A helical surface poses a chemical problem for any binder: its nonpolar side chains lie among charged and polar ones, and covering the first risks stripping water from the second. The target here was a four helix bundle protein from Clostridium, and the binder a minibinder of 66 residues. All structures were modelled, and every verdict on binding was a prediction drawn from the modelled interface, not a measurement.

Target sequence: MKKSVLMEASFNVAVEAVNIYKHLLAKNEYVISKQFLRSATSIGVNIIEAKYSESKKDFIHKFRIALKECNETLYWLELIEYSEEFKIEEVNNISKKCNSILRMIVSSIQTCEKNLDNADNIKAD

Starting binder: MKIKKYTKEERRELIKRLAKALGATEKFVVEILELIIESGSVSEEAAIEFLKLMVEYYEKKEKKKQ

Here is the predicted structure of the unmutated complex.
């Protein structure tokens, strides 16, 4: 499979999320850790589903889900960062990756929405 | 266009490979997969495809370290 920048970034986020998850488990944190891991890994899974979308509208829908998962991941990372007990340096790196992913997803949605609007508004002269 | 459907044996092999790559148990990897699927927002096939790509990423990274 040809790797895209977005897909590769989502792998890196998933990998880093596993490490943060293990860190939280070692500190007996079992609630935030599971929610964080689920949202972080779901970013890439929804990008895969978008690749197999049946229409541009379905593609946008899947990317919006990936966007939601990305924002949820950033929320959990912020909670972890603000905890004196659970904070870990790796949070900064994964947060930067997530923000980069977020920007790429938004850009892709905007481009796809513009293309749909243009197709709908084209007039025959 | 369809996501590949993985057989039970293919899934089990991917779980073993990812567990090895992560230095984790197979149970841990199954738990990750279940967490992704439990949300209901994604297909099982997409989750397995993601695992396959993660395994390939890790194995390529490990070969470069050697």
């Amino acid at each position: 499979m040809k790797k895209s920048v977005l897909m590769e970034a989502s792998f890196n986020v998933a990998v880093e999320a596993v490490n943060i998850y293990k860190h939280l488990l070692a500190k007996n944190e079992y609630v935030i850790s599971k929610q964080f891991l689920r949202s972080a890994t779901s970013i890439g899974v929804n990008i895969i589903e978008a690749k197999y979308s049946e229409s541009k509208k379905d593609f946008i829908h899947k990317f919006r889900i990936a966007l939601k998962e990305c924002n949820e991941t950033l929320y959990w990372l912020e909670l972890i960062e603000y905890s004196e007990e659970f904070k870990i340096e790796e949070v900064n790196n994964i947060s930067k990756k997530c923000n980069s992913i977020l920007r790429m997803i938004v850009s892709s949605i905007q481009t796809c929405e513009k293309n749909l609007d243009n197709a709908d508004n084209i007039k025959a002269d | 266009m369809k996501i590949k459907k993985y057989t039970k044996e293919e899934r089990r092999e991917l779980i073993k490979r990812l567990a090895k790559a992560l230095g984790a148990t197979e149970k841990f990897v199954v738990e990750i997969l279940e967490l992704i699927i439990e949300s209901g927002s994604v297909s099982e096939e997409a989750a397995i495809e993601f695992l396959k790509l993660m395994v390939e990423y890790y194995e390529k990274k490990e070969k470069k370290k050697q």

At each step, mutations were made in the best binder so far, called the reference, and the result was compared with it.

The first step was I32V in binder helix 2, where isoleucine rested against target L37. The calculation had no real preference, and the reference stayed. Valine only grazed target L37 and T41, which suggested that the lost methyl group contributed little.

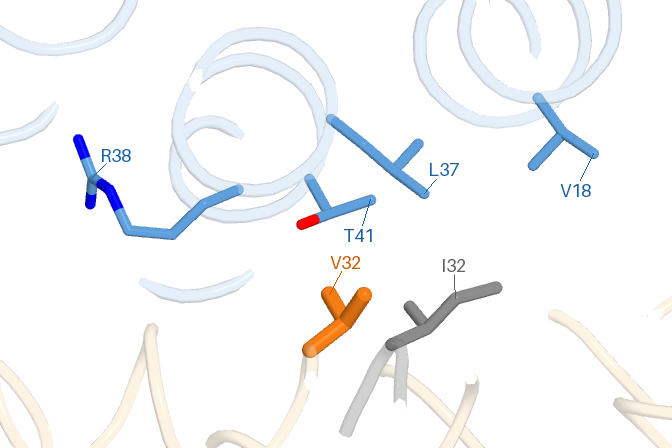
I32V near target V18, L37, R38 and T41, with the old side chain gray, the new one orange and target residues blue. Only one of the repeated predictions is pictured each time, with dashes for its possible hydrogen bonds; the text goes by what most predictions agree on, which may be fewer bonds.

Step 2 paired I36H in helix 2 with A46D in helix 3. I36 lay on target T41 and V45, and A46 on target E49. The pair was strongly disfavored by the calculation, and no reliable complex emerged. Aspartate may have repelled the target glutamate, or histidine may have suited its neighbors poorly.

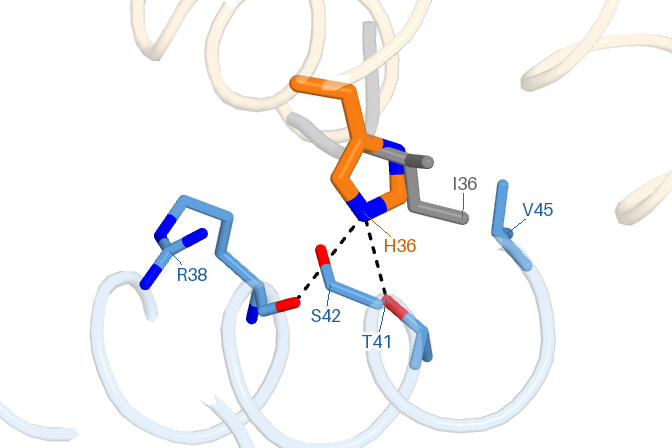
I36H beside target R38, T41, S42 and V45.

Step 3 combined I36F, again over target T41 and V45, with K60P in helix 3, whose lysine lay near the like charge of target K3. The calculation strongly disfavored this design and could not place it with confidence. A rigid ring might have crowded the interface, while proline, lacking a backbone NH, might have disturbed the helix.

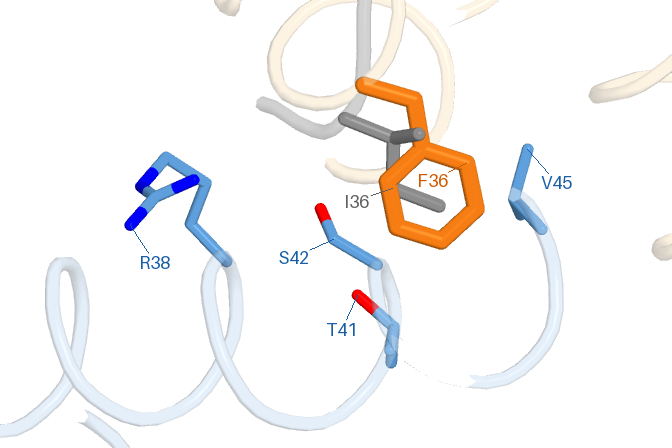
I36F with target T41 and V45 and their neighbors R38 and S42.

In step 4, S41E replaced a loop serine that brushed target N46, E49, K62 and I65. It was neither favored nor disfavored. The glutamate made a backbone hydrogen bond with target K62, while binder F28 lost contact with target K22, so gain and loss may have cancelled.

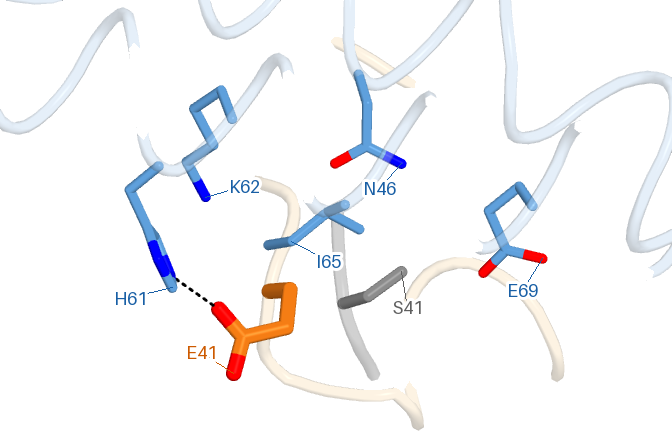
S41E among target N46, K62, I65 and E69.

Step 5 joined I36Y, at the contact with target T41 and V45, to Y57D in helix 3. Y57 covered target F11 and V15 and hydrogen bonded to N12. Both together were heavily disfavored, leaving no trustworthy pose. Tyrosine may have been too bulky at 36, and aspartate was probably a poor cover for a nonpolar patch.

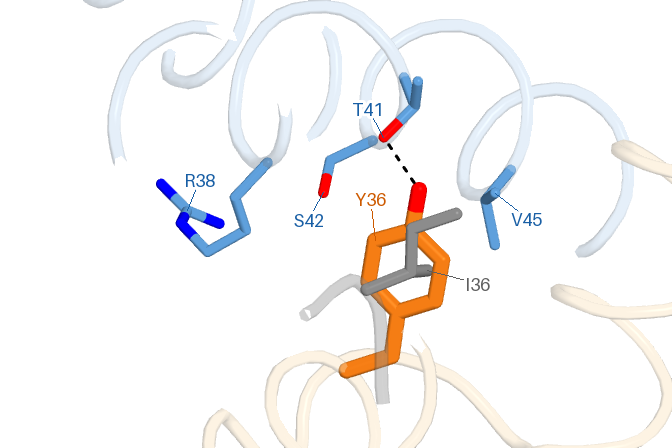
I36Y next to target R38, T41 and V45.

Step 6 made A46E and Y58R in helix 3, where alanine touched target E49 and tyrosine touched target V15. The calculation disfavored them by a wide margin, and the binder's placement was uncertain. Either two facing glutamates or a charge beside valine could have been responsible.

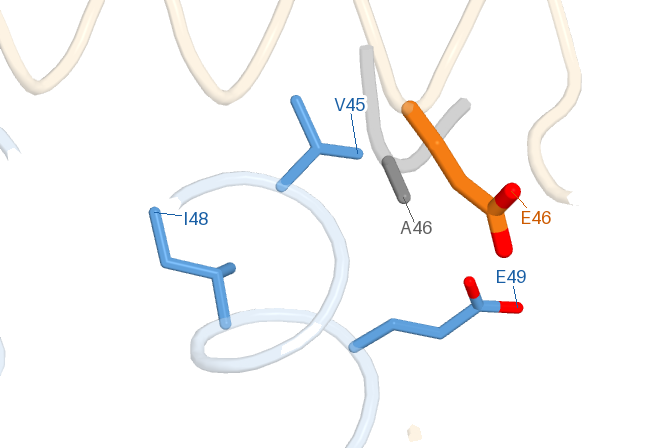
A46E facing target V45, I48 and E49.

Step 7 changed two loop serines, with S39D and S41R. S39 had skimmed target R38, and S41 target N46, E49, K62 and I65. This pair was favored by the calculation and became the reference. Binder E49 gained contact with target Y52, yet D39 lay near target E69 and R41 near target K68, both like-charge pairings. The local contacts did not explain the gain.

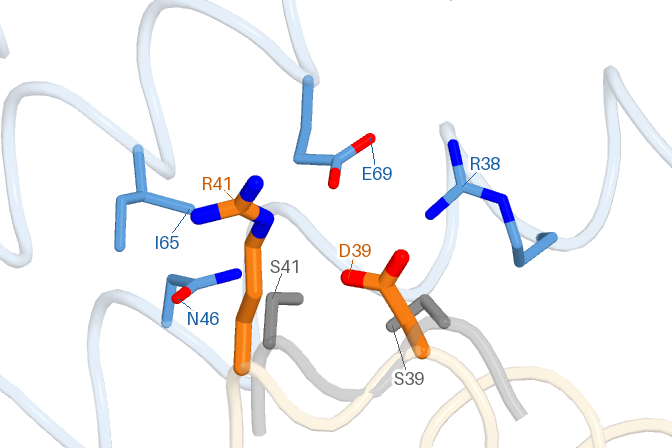
S39D and S41R with target R38, N46, I65 and E69.

Step 8 introduced F50S and L53I in helix 3. F50 nestled among target M7, S10, F11, A14, G44, V45 and I48, and L53 leaned on F11. The result was strongly disfavored. Isoleucine still reached F11, but serine scarcely met F11, V45 and I48, and binder E49 lost its hold on target Y52. Emptying the space filled by the ring was the likeliest cost, although it was not tested alone.

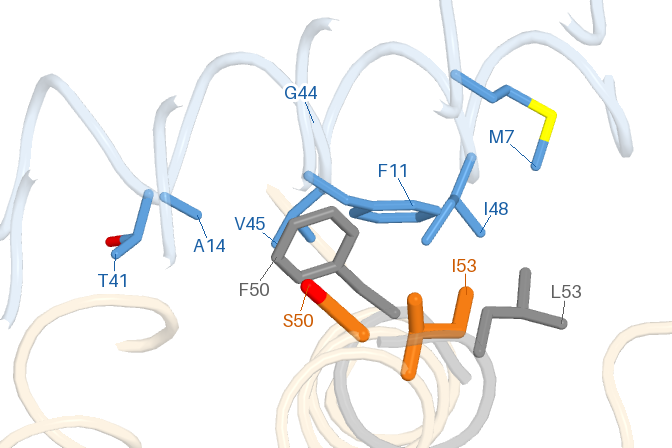
F50S and L53I against target M7, F11, A14, V45 and I48.

Step 9 brought E49P and Y58F, both in helix 3. Binder E49 lay against target I48 and Y52, hydrogen bonding to the latter, while Y58 covered target F11 and V15 and hydrogen bonded to N12. The calculation sharply disfavored the pair and found no dependable arrangement. Proline may have distorted the helix, and phenylalanine lacked the hydroxyl for polar bonding.

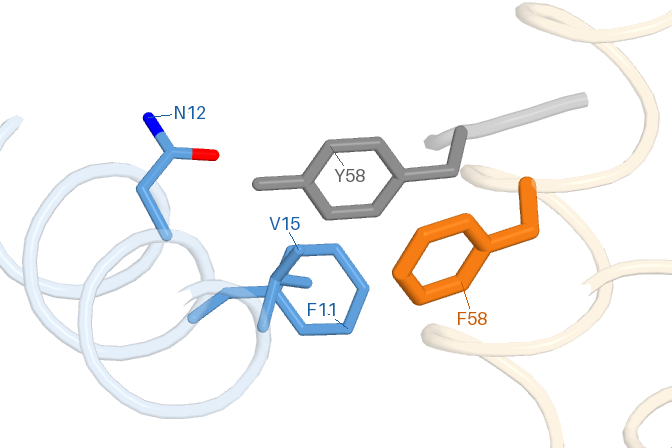
Y58F beside target F11, N12 and V15.

Step 10 coupled K2E, at a loop residue in glancing contact with target Y52, to A46L, opposite target E49. This was strongly disfavored, with no credible pose. Leucine carried no charge, so if position 46 was responsible, size was a plausible reason.

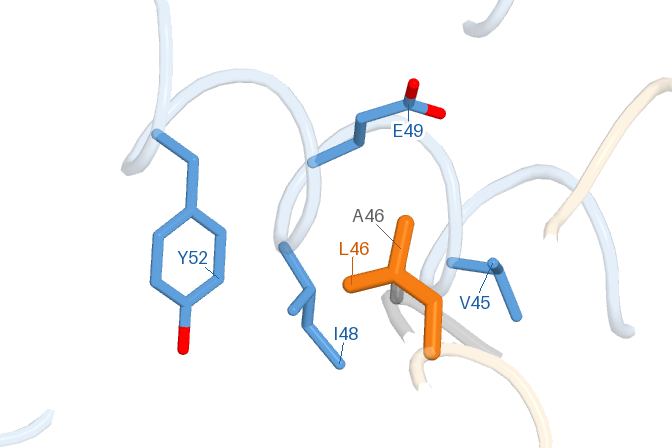
A46L near target V45, I48, E49 and Y52.

In step 11, M1W altered the terminal residue lying on target Y52, and A46N the alanine on target E49. The calculation heavily disfavored the combination. Tryptophan kept the Y52 contact, asparagine touched target I48 and hydrogen bonded to target E49, and binder R41 formed a salt bridge with target E69. However, binder S43 lost a hydrogen bond to target E49, and binder E49 its packing on Y52. The larger residue at 46 may have displaced its neighbors.

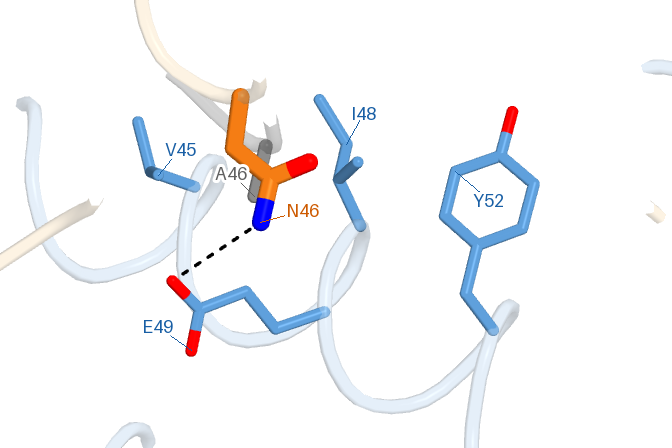
A46N alongside target I48, E49 and Y52.

Step 12 made E49D and F50N, at the glutamate bonded to target Y52 and the ring lodged between target F11, V45 and I48. The design was disfavored by a large margin and had no convincing pose. Aspartate may have been too short, and asparagine too small and polar for that hollow.

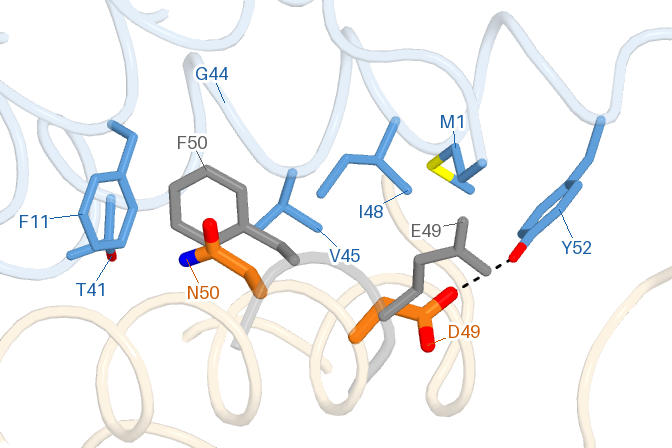
E49D and F50N with target F11, V45, I48 and Y52.

Step 13 combined I3F, in the loop touching target Y52, with L22V in helix 1, where leucine met target V18 and made a backbone hydrogen bond with target K22. The calculation disfavored it. Phenylalanine reached target I48 and E49 as well as Y52, while valine kept the backbone bond but lost V18. That loss, or valine's weaker helix propensity, may have outweighed the added contacts.

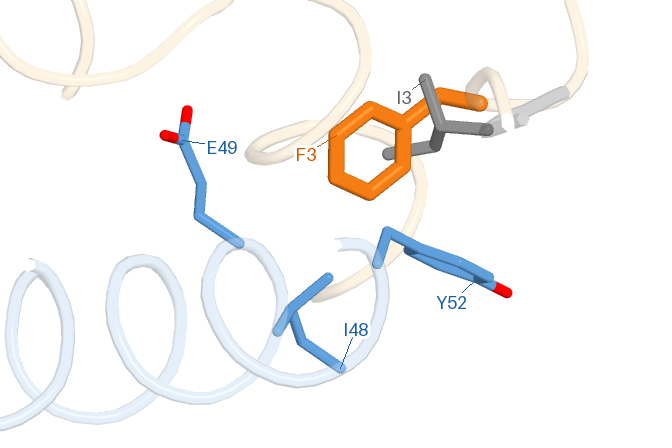
I3F against target I48, E49 and Y52.

Step 14 placed methionine at two sites, with L22M by target V18 and K22, and A46M by target E49. It was strongly disfavored. M22 made only faint contact. M46 spread over target I48, E49 and Y52, but binder V42 and S43 lost their contacts with target E49, and a salt bridge from R41 to target E69 evidently did not compensate. Crowding at 46 again seemed plausible.

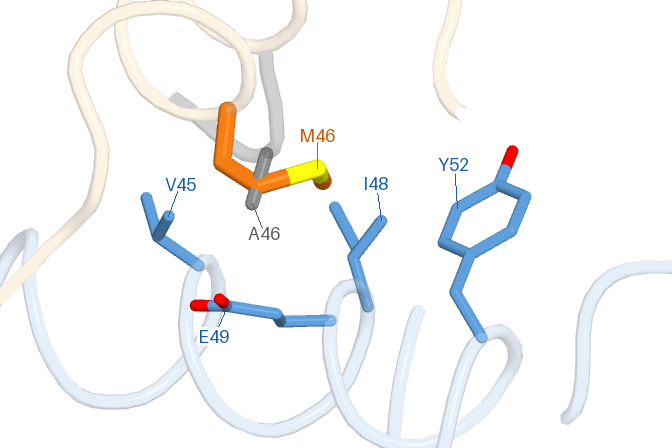
A46M among target V45, I48, E49 and Y52.

Step 15 was L35V in helix 2, where leucine rested on target R38. The calculation favored it, and it was carried forward. Valine touched target K34, L37 and R38, although binder I32 lost target L37 and binder V42 lost target E49. The compact side chain perhaps fitted better against the nonpolar stems of lysine and arginine.

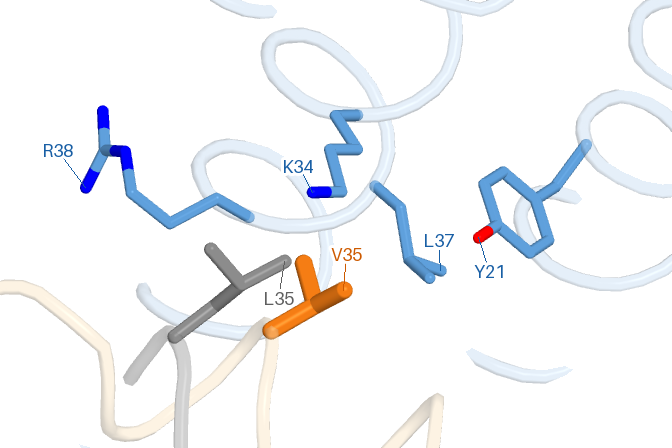
L35V with target Y21, K34, L37 and R38.

In step 16, A24L enlarged a loop alanine that just reached target K22. The calculation was indifferent, and the reference stood. Leucine settled on target V18 and K22, and binder F28 traded V18 for target L25, while helix 3 lost contacts with target V15 and Y52. Packing seemed to have been merely redistributed.

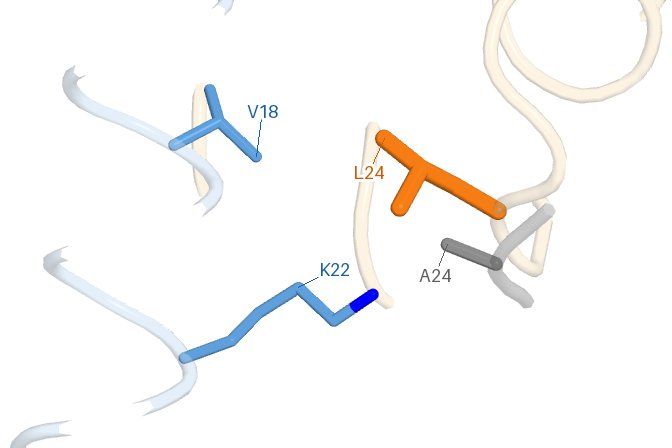
A24L beside target V18 and K22.

Step 17 paired E49Q with Y57R. The glutamate contacted target I48 and Y52, and the tyrosine now lay on target E8 and F11. This was strongly disfavored by the calculation. Arginine kept those partners, adding a salt bridge with E8 and a hydrogen bond to target N12. But glutamine lost Y52, binder M54 and Y58 lost F11, and Y58 lost its bond to N12. The new polar pairs apparently could not repay these losses.

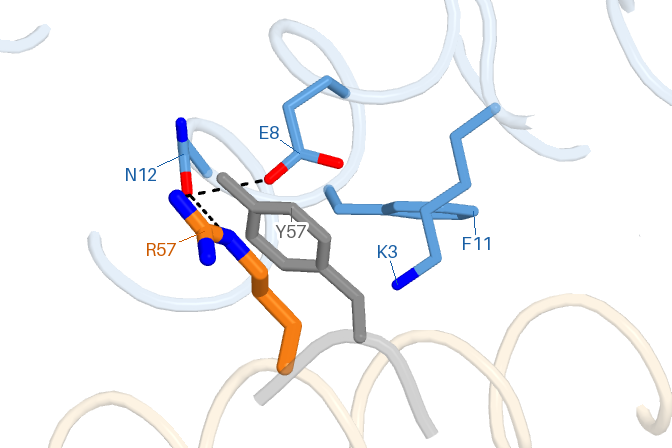
Y57R near target K3, E8, F11 and N12.

Step 18 was T25S, at a loop position with no lasting target contact. Neither version was preferred, so threonine stayed. Binder I32 regained target L37, but serine remained away from the target, which probably explained the indifference.

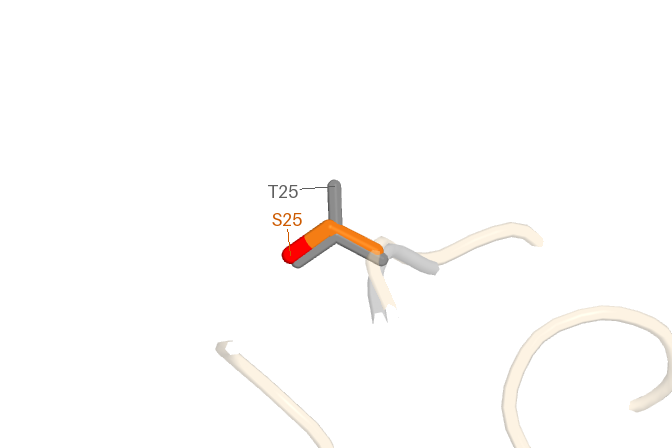
T25S, with no target residue close enough to be drawn.

Step 19 made E31N and I36M in helix 2. E31 packed against and hydrogen bonded to target Y21, and I36 sat on target T41. Favored by the calculation, this design became the reference. Asparagine kept the hydrogen bond and methionine kept T41, so the contacts offered no clear explanation, and neither mutation could be credited alone.

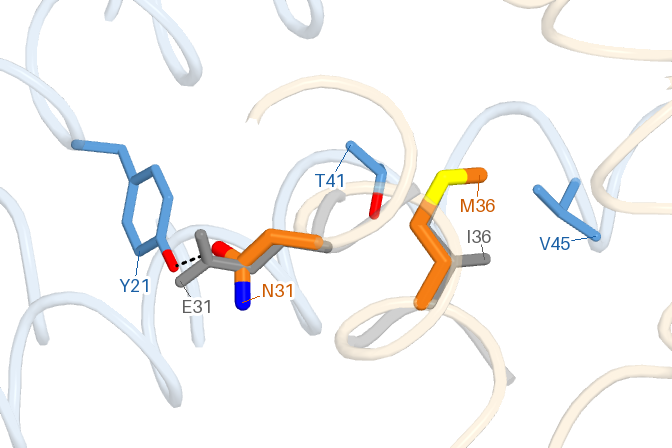
E31N and I36M with target Y21, T41 and V45.

This was the best design overall, carrying E31N, L35V, I36M, S39D and S41R. It was strongly favored over the start, with a confidently predicted interface.

Final binder: MKIKKYTKEERRELIKRLAKALGATEKFVVNILEVMIEDGRVSEEAAIEFLKLMVEYYEKKEKKKQ

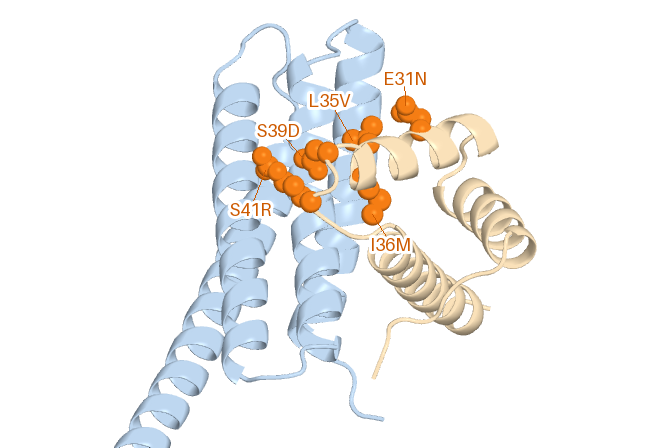
The final complex, with the target pale blue, the binder pale orange and side chains that differ from the start as orange spheres.

The predictions favored a nonpolar center on binder helix 3: the F50 ring among target F11, A14, V45 and I48, with L53, M54, Y57 and Y58 around F11. Polar anchors flanked it, binder E49 bonding to target Y52 and Y58 to target N12. On helix 2 they favored F28 over target V18, Y21 and K22, a compact valine at 35, flexible methionine at 36 and a hydrogen bonding partner for Y21 at 31. In the final model, acidic binder residues E38 and D39 paired with target K34 and R38, respectively.

The predictions argued against anything larger than alanine at 46, rings at 36, small polar residues at 50, charges at 57, proline in helix 3 and replacing the glutamate at 49. Each warning came from paired mutations, so it was firmest where the pattern recurred, above all at position 46.